Q: How can a binder grip a site where small nonpolar side chains and glycines lie among acidic residues? The target is a MarR-family DNA-binding transcriptional regulator from Bacteroidota, and the design is a 72-residue minibinder.

Target sequence: MSTINQPLKLLMNLAKIQAVISRKFDGLAVHGIGFNDFLILHLLQQAPGGQLRRTELAEKIGLTASGITRLLLPMEKTGLVTRGANERDARVSYAKLTHAGKTIYEEALPSASAISEDIIPDEYLKKSPPVADLLIMLGGNIR

Starting binder: SEEAALELPADEELDRMPFEELYRLLKRKGRAFRAHKVSVFSPRFQRARRALKRFKERFPEEYRRKMRAARQ

Predicted starting complex, target first:
Amino acid sequence: MSTINQPLKLLMNLAKIQAVISRKFDGLAVHGIGFNDFLILHLLQQAPGGQLRRTELAEKIGLTASGITRLLLPMEKTGLVTRGANERDARVSYAKLTHAGKTIYEEALPSASAISEDIIPDEYLKKSPPVADLLIMLGGNIR
Amino acid sequence: SEEAALELPADEELDRMPFEELYRLLKRKGRAFRAHKVSVFSPRFQRARRALKRFKERFPEEYRRKMRAARQ
């Protein structure tokens, strides 16, 4: 009965899965953060010096410039991240992980890990290499 | 009120709460802190962080099971 091709069907299901998974991370609220906050903190924690240009961060998370701005502004107000500026060019703006942001990330990581283990049980992890290859091909390269 | 949404009960009251009640309370406060952009440096936020630590110490297995049962 489907009139759409299999690649399109797969991509539509990936979009649905993203939304479903985001709701499952609601337990992170006990840490005062959402899943996208956690992801930003993770990317900054991995970055040299704990900072990334805002444009790089947008690219790594898969958002537009306006999308990353909407996420970063509240995080700046709460003190999880801070704004860095290039002293030689004010148009270059950085997001920097604060000490408090690092602490919250580290406290949230065990909670996030526990949630993820429920979503993807170990039994299915052993069957995941072809799926992981597909995700990497599609740009799923967060480490 | 905003003040009521951001305040936690006294520690003595928190220490008497059953697991599910305290879990829901801490989640609700965390959402409020995020929604109202409460500084993570603020005494209110720091008190909530300490309350979460005590909650996990009181209920370590229940907390882990709750996170794993994220269907709720």
């Amino acid at each position: 009965m489907s009139t759409i091709n299999q690649p399109l069907k797969l991509l539509m299901n990936l979009a649905k899965i993203q939304a479903v998974i985001s709701r499952k991370f609601d337990g992170l609220a006990v840490h005062g953060i959402g899943f996208n906050d956690f992801l930003i903190l993770h990317l900054l924690q991995q970055a040299p010096g704990g900072q990334l240009r805002r444009t790089e961060l947008a690219e790594k998370i898969g958002l537009t410039a306006s999308g990353i701005t909407r996420l970063l502004l509240p995080m700046e107000k709460t003190g999880l991240v801070t704004r860095g500026a290039n002293e030689r060019d004010a148009r270059v703006s950085y997001a920097k992980l604060t000490h408090a942001g690092k602490t919250i990330y580290e406290e949230a990581l065990p909670s996030a890990s526990a949630i993820s283990e429920d979503i993807i049980p170990d039994e299915y992890l052993k069957k995941s290499p072809p799926v992981a290859d597909l995700l990497i091909m599609l740009g799923g390269n967060i480490r | 009120s905003e003040e009521a949404a951001l305040e936690l009960p006294a520690d003595e009251e928190l220490d008497r709460m059953p697991f599910e009640e305290l879990y829901r309370l801490l989640k609700r406060k965390g959402r409020a802190f995020r929604a109202h952009k409460v500084s993570v440096f603020s005494p209110r936020f720091q008190r909530a962080r300490r309350a979460l630590k005590r909650f996990k110490e009181r209920f370590p297995e229940e907390y882990r099971r709750k996170m794993r049962a994220a269907r709720q």

A: It has to cover nonpolar patches while accommodating the carboxylates nearby. At the start, binder Y23, K27 and L52 surround target V30, while binder R31, R34, R49 and R68 form salt bridges with target D26, D37, E107 and E117, respectively. Binder V40, in a loop, shares a backbone hydrogen bond with target T78. All structures and outcomes here are computed, and none is measured.

Q: What do R31K and R34H in helix 3 do, together with F41L in the loop?

A: The variant is predicted to bind better and becomes the best design so far. K31 gives up the salt bridge to target D26 and rests against target A29. H34 still covers target G32 and I33, with a hydrogen bond to D37 replacing the salt bridge. L41 only grazes target A100, which F41 covers. These contacts do not readily explain the gain, and no single substitution can be credited.

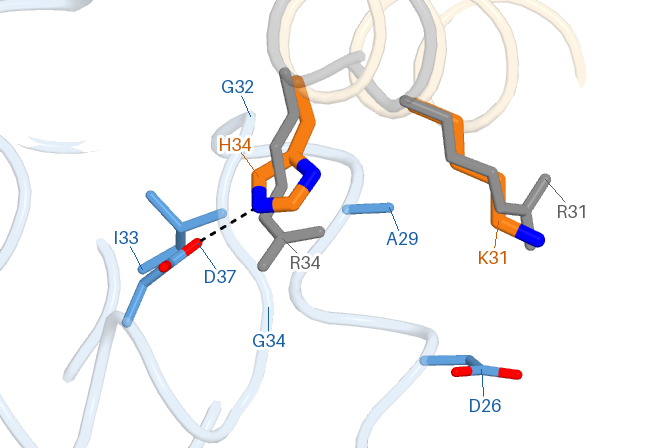
R34H and R31K near target D26, A29, G32, I33 and D37, with old side chains gray, new ones orange and target residues blue. Dashes in these pictures mark polar contacts in a single prediction; the discussion ignores those that don't recur across predictions.

Q: Building on that, what about R64A in helix 5?

A: It is predicted to be tolerated, without a gain, so it is not kept. R64 only brushes target A114 and E117, so alanine probably has little to lose.

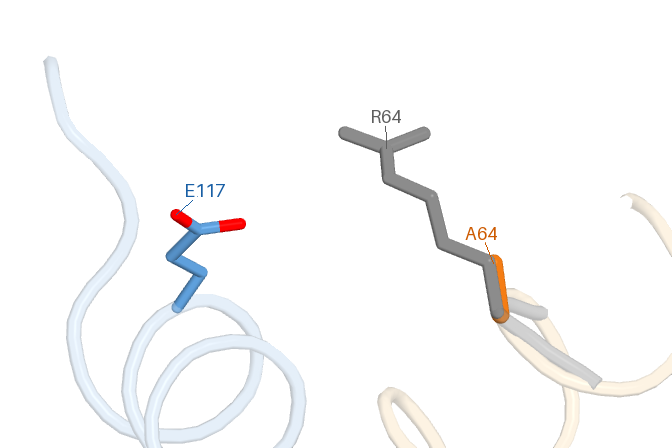
R64A beside target E117.

Q: And K27M, V40N and Q72K?

A: The modelled interaction gets much weaker. In helix 3, M27 trades target D26 for G27 and A29, while terminal K72 has no stable partner. N40 keeps the backbone bond to target T78 and adds another hydrogen bond there, but puts a polar amide against target L80, which may be costly. Binder Y23 also loses target V30, and binder F45 loses target G32.

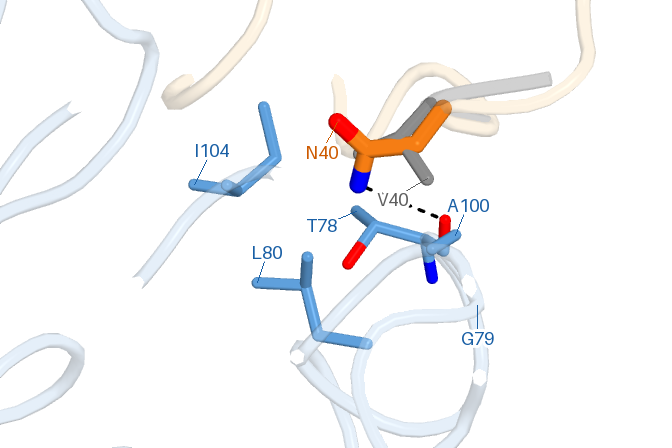
V40N among target T78, L80 and I104.

Q: How do G30F, V40Y and R49H fare?

A: They underperform by a wide margin in silico. F30 in helix 3 gains contact with target V30 and G32, and Y40 reaches target G32 and I104. In helix 4, H49 replaces the salt bridge to target E107 with a hydrogen bond. Binder Y23 and F45 lose their packing, so the added rings may displace useful neighbours.

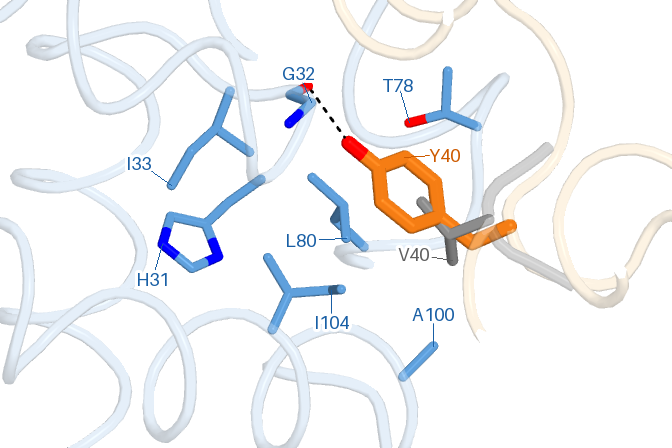
V40Y with target G32, T78, L80 and I104.

Q: What happens with K31R, V40L and F45Q?

A: This variant is predicted to bind far worse. It has no reliable placement on the target, so its contacts cannot be read. In the best design so far, V40 fits against target T78 and L80, and F45 in helix 4 covers target G32 and I104. Disturbing both could be responsible.

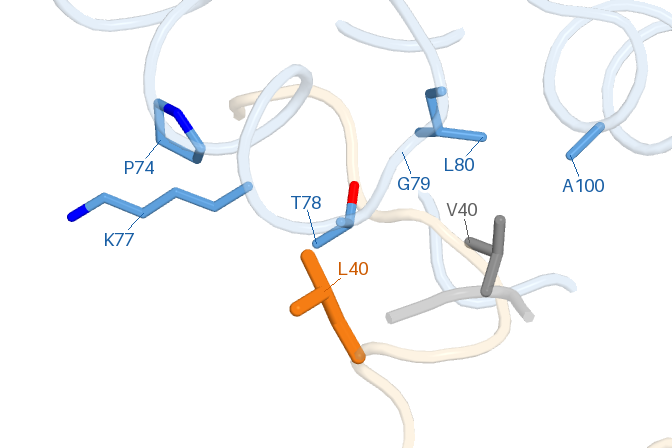
V40L laid onto the earlier design's pose, near target T78 and L80.

Q: What about G30S, V38I and R49E?

A: Together they are predicted to be severely damaging, and the binding geometry is uncertain. Binder G30 and loop residue V38 have only marginal contacts beforehand, whereas R49 pairs with target E107. Repulsion between glutamates is a plausible cause, though R49E is not tested alone.

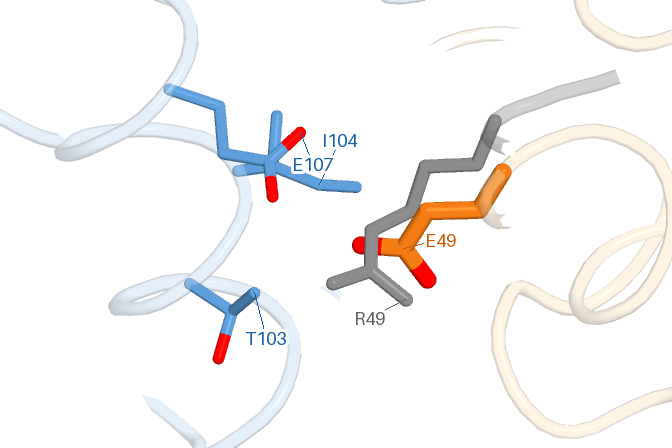
R49E near target T103, I104 and E107.

Q: And L26F, K37L and K56R?

A: Predicted binding is much worse, with no dependable model of the complex. Beforehand, L26 in helix 3 skims target A29 and V30, loop residue K37 leans on target P74, and K56 in helix 4 just reaches target E107. Those modest contacts do not reveal the cause.

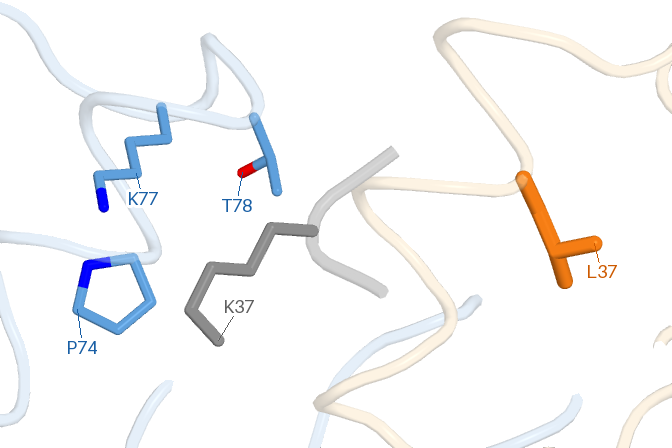
K37L overlaid on the earlier design's pose, beside target P74, K77 and T78.

Q: Does S39N in the loop change anything?

A: The modelled interaction stays about the same. Serine lightly touches target T78, and asparagine extends that faint contact to K77 and G79. Binder L41 settles against target A100, with no evident benefit.

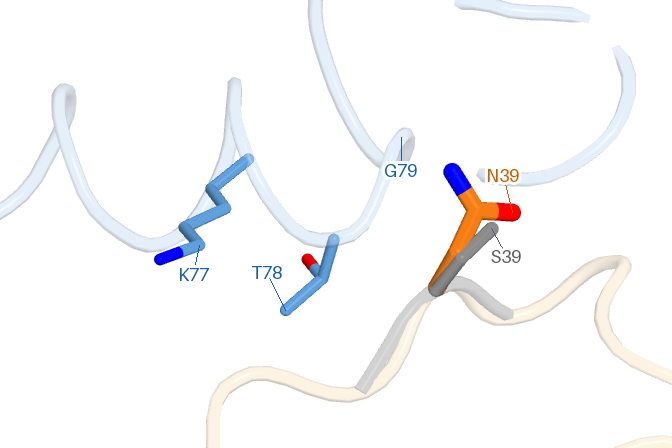
S39N alongside target K77, T78 and G79.

Q: What does K37S do?

A: It is predicted to be tolerated. The loop residue's contact moves from target P74 to K77, and binder M67 loses target A114. A long, positive side chain appears unnecessary here.

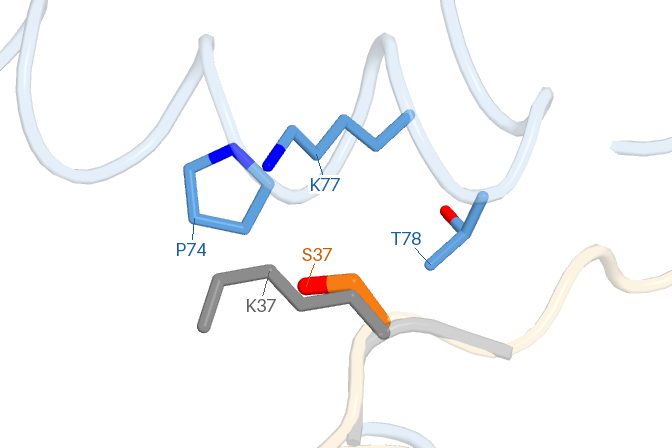
K37S with target P74, K77 and T78.

Q: How about L41K?

A: Predicted binding is essentially unchanged. Leucine hardly reaches target A100 and lysine finds no lasting contact, suggesting that this position contributes little. The best design so far still carries just R31K, R34H and F41L.

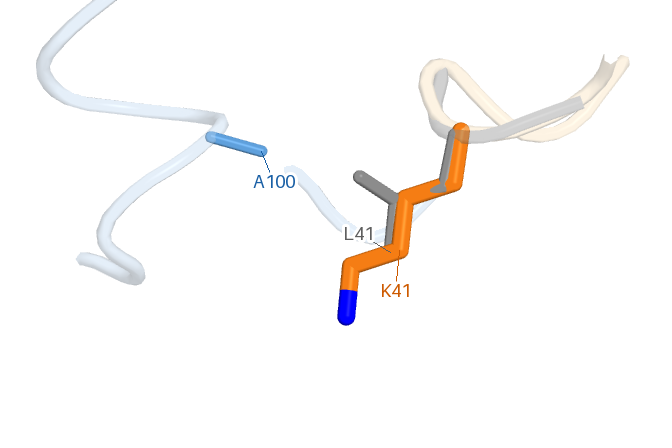
L41K near target A100.

Q: What comes of F45I with Y63F and R68K in helix 5?

A: The variant underperforms in silico. I45 loses the ring's contacts with target G32 and I104. F63 lacks the hydroxyl that bonds to target S111, and K68 lies against target A114 and D118 without the salt bridge to E117. Any of these losses might contribute.

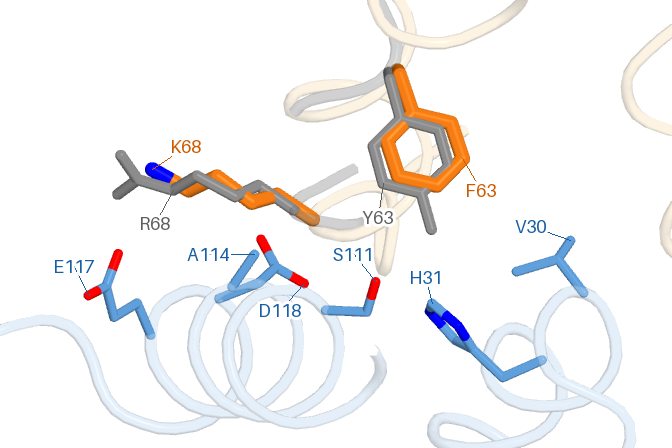
R68K and Y63F near target S111, A114, E117 and D118.

Q: And V40Q, R68T and Q72H?

A: The modelled interaction becomes far weaker. Q40 retains the backbone bond to target T78 and the contact with L80, but brings a polar group to a nonpolar patch. T68 loses the salt bridge to target E117, H72 has no stable partner, and binder F45 leaves target G32. Every variant replacing V40 fares badly, suggesting that its compact, branched shape matters, although each carries other substitutions.

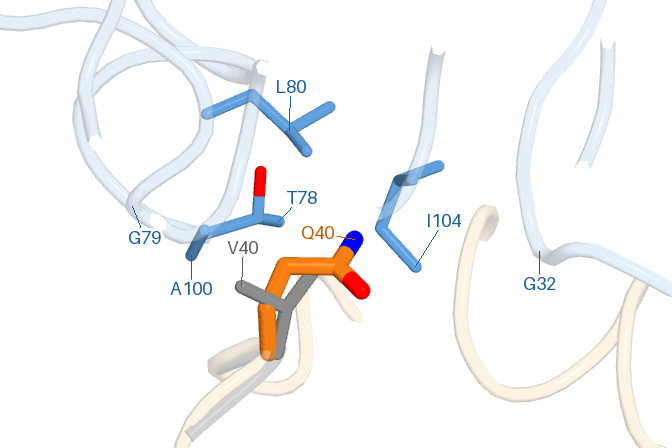
V40Q among target G32, T78, L80 and I104.

Q: What is the effect of K27T, F45S and R64W?

A: They perform about as well in silico as the best design so far and are not kept. T27 withdraws from target D26 and only skims A29 and V30, while S45 loses target G32 and I104. W64, however, spreads over target P110, S111 and A114. That may offset the losses, and F45 is evidently replaceable in this combination.

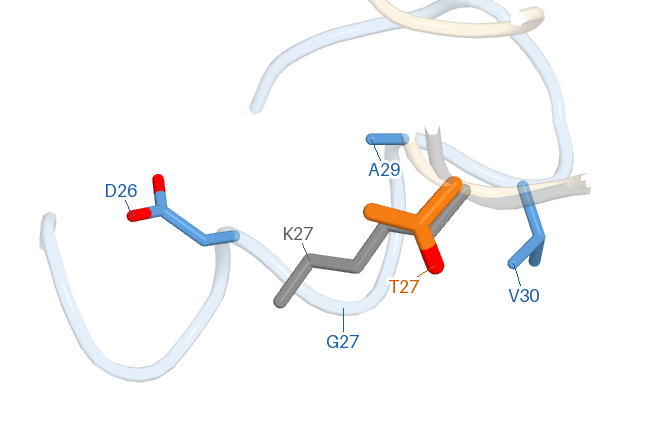
K27T near target D26, G27, A29 and V30.

Q: What about K27L alone?

A: Predicted binding holds level. Leucine gives up target D26, keeps V30 and adds G27 and A29, so a nonpolar chain seems to serve as well as lysine. Methionine makes the same contacts, hinting that the earlier K27M variant suffers from its other substitutions.

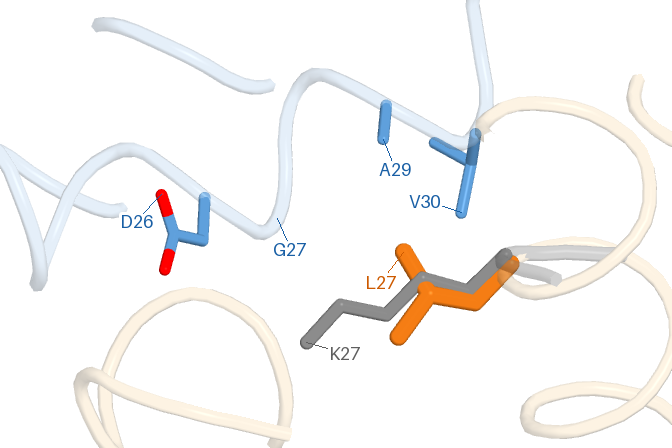
K27L beside target D26, G27, A29 and V30.

Q: How does Y63E fare?

A: It is predicted to be advantageous and joins the best design so far. Tyrosine's hydrogen bond to target S111 disappears, and E63 makes no persistent target contact. Instead, binder K56 bonds to target S111 and binder R68 forms a salt bridge with target D118. Meanwhile, binder K27 loses target D26, and binder M67 loses target A114 and I115. The benefit appears indirect, perhaps through repositioning of nearby positive side chains.

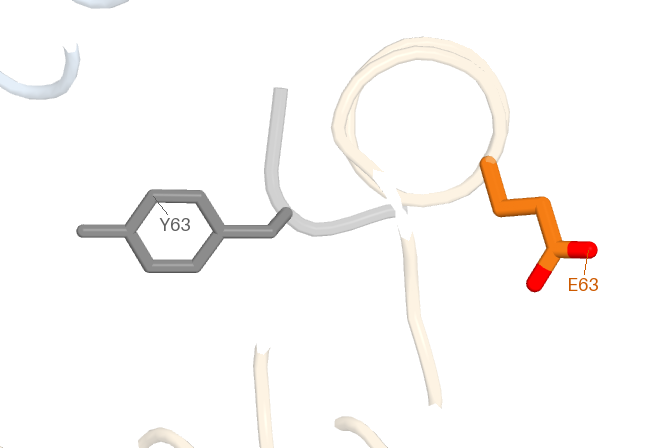
Y63E with the old binder laid onto the new pose and no target residue close enough to draw.

Q: From there, what do Y23F, S39N and R71G do?

A: The modelled interaction is about as strong as before, so none is retained. F23 in helix 3 covers target V30 as tyrosine does, suggesting that the hydroxyl is dispensable. N39 again only brushes target K77, T78 and G79, and position 71 in helix 5 engages nothing steadily.

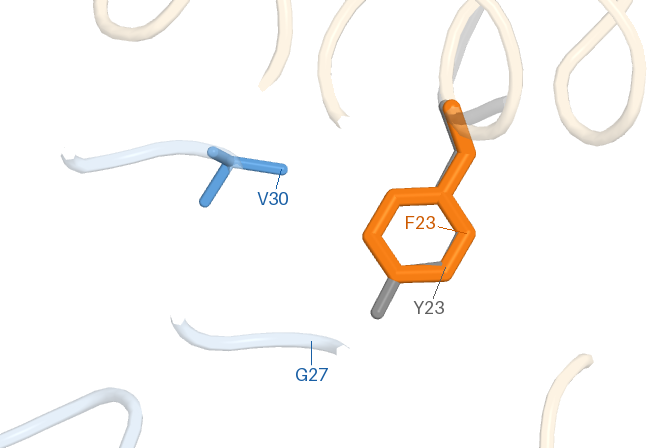
Y23F near target G27 and V30.

Q: And R71G by itself?

A: It is predicted to be tolerated but offers no gain. Neither arginine nor glycine holds the target here. Binder R49 picks up contact with target I104, without apparent effect.

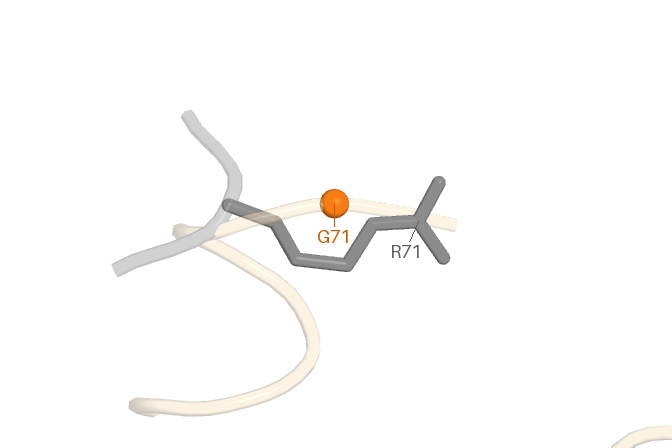
R71G, with no target residue near enough to draw.

Q: Which design is best overall?

A: The one carrying R31K, R34H, F41L and Y63E. It is predicted to bind better than the start, and its interface is modelled with confidence.

Final binder: SEEAALELPADEELDRMPFEELYRLLKRKGKAFHAHKVSVLSPRFQRARRALKRFKERFPEEERRKMRAARQ

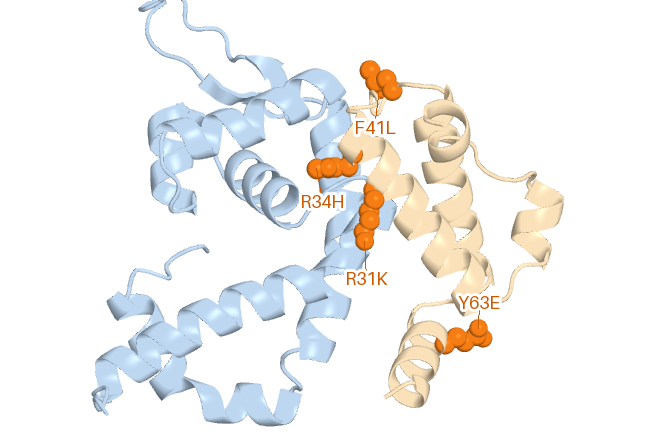
The final complex, with the target pale blue, the binder pale orange and side chains that differ from the start as orange spheres.

Q: What does this target want from a binder?

A: The predictions favor nonpolar cover for target V30, supplied by an aromatic ring at binder position 23, lysine or leucine at 27, and L52. They favor valine at 40, lying against target L80 with its backbone bonded to T78. Binder F45 covers target G32 and I104, though packing elsewhere may make up for its loss.

Around these, the preferred design places positive or hydrogen-bonding side chains. In its model, binder K31 pairs with target D26, H34 with target D37, R49 with target E107, K56 with target S111 and R68 with target D118. Glutamate at binder position 63 is the only substitution predicted to help on its own, while positions 39, 41 and 71 appear permissive.

The predictions argue against larger or polar residues at binder position 40 and against giving up arginine at 49 or 68, although these cautions all come from combined substitutions. Extra contacts alone do not ensure stronger predicted binding.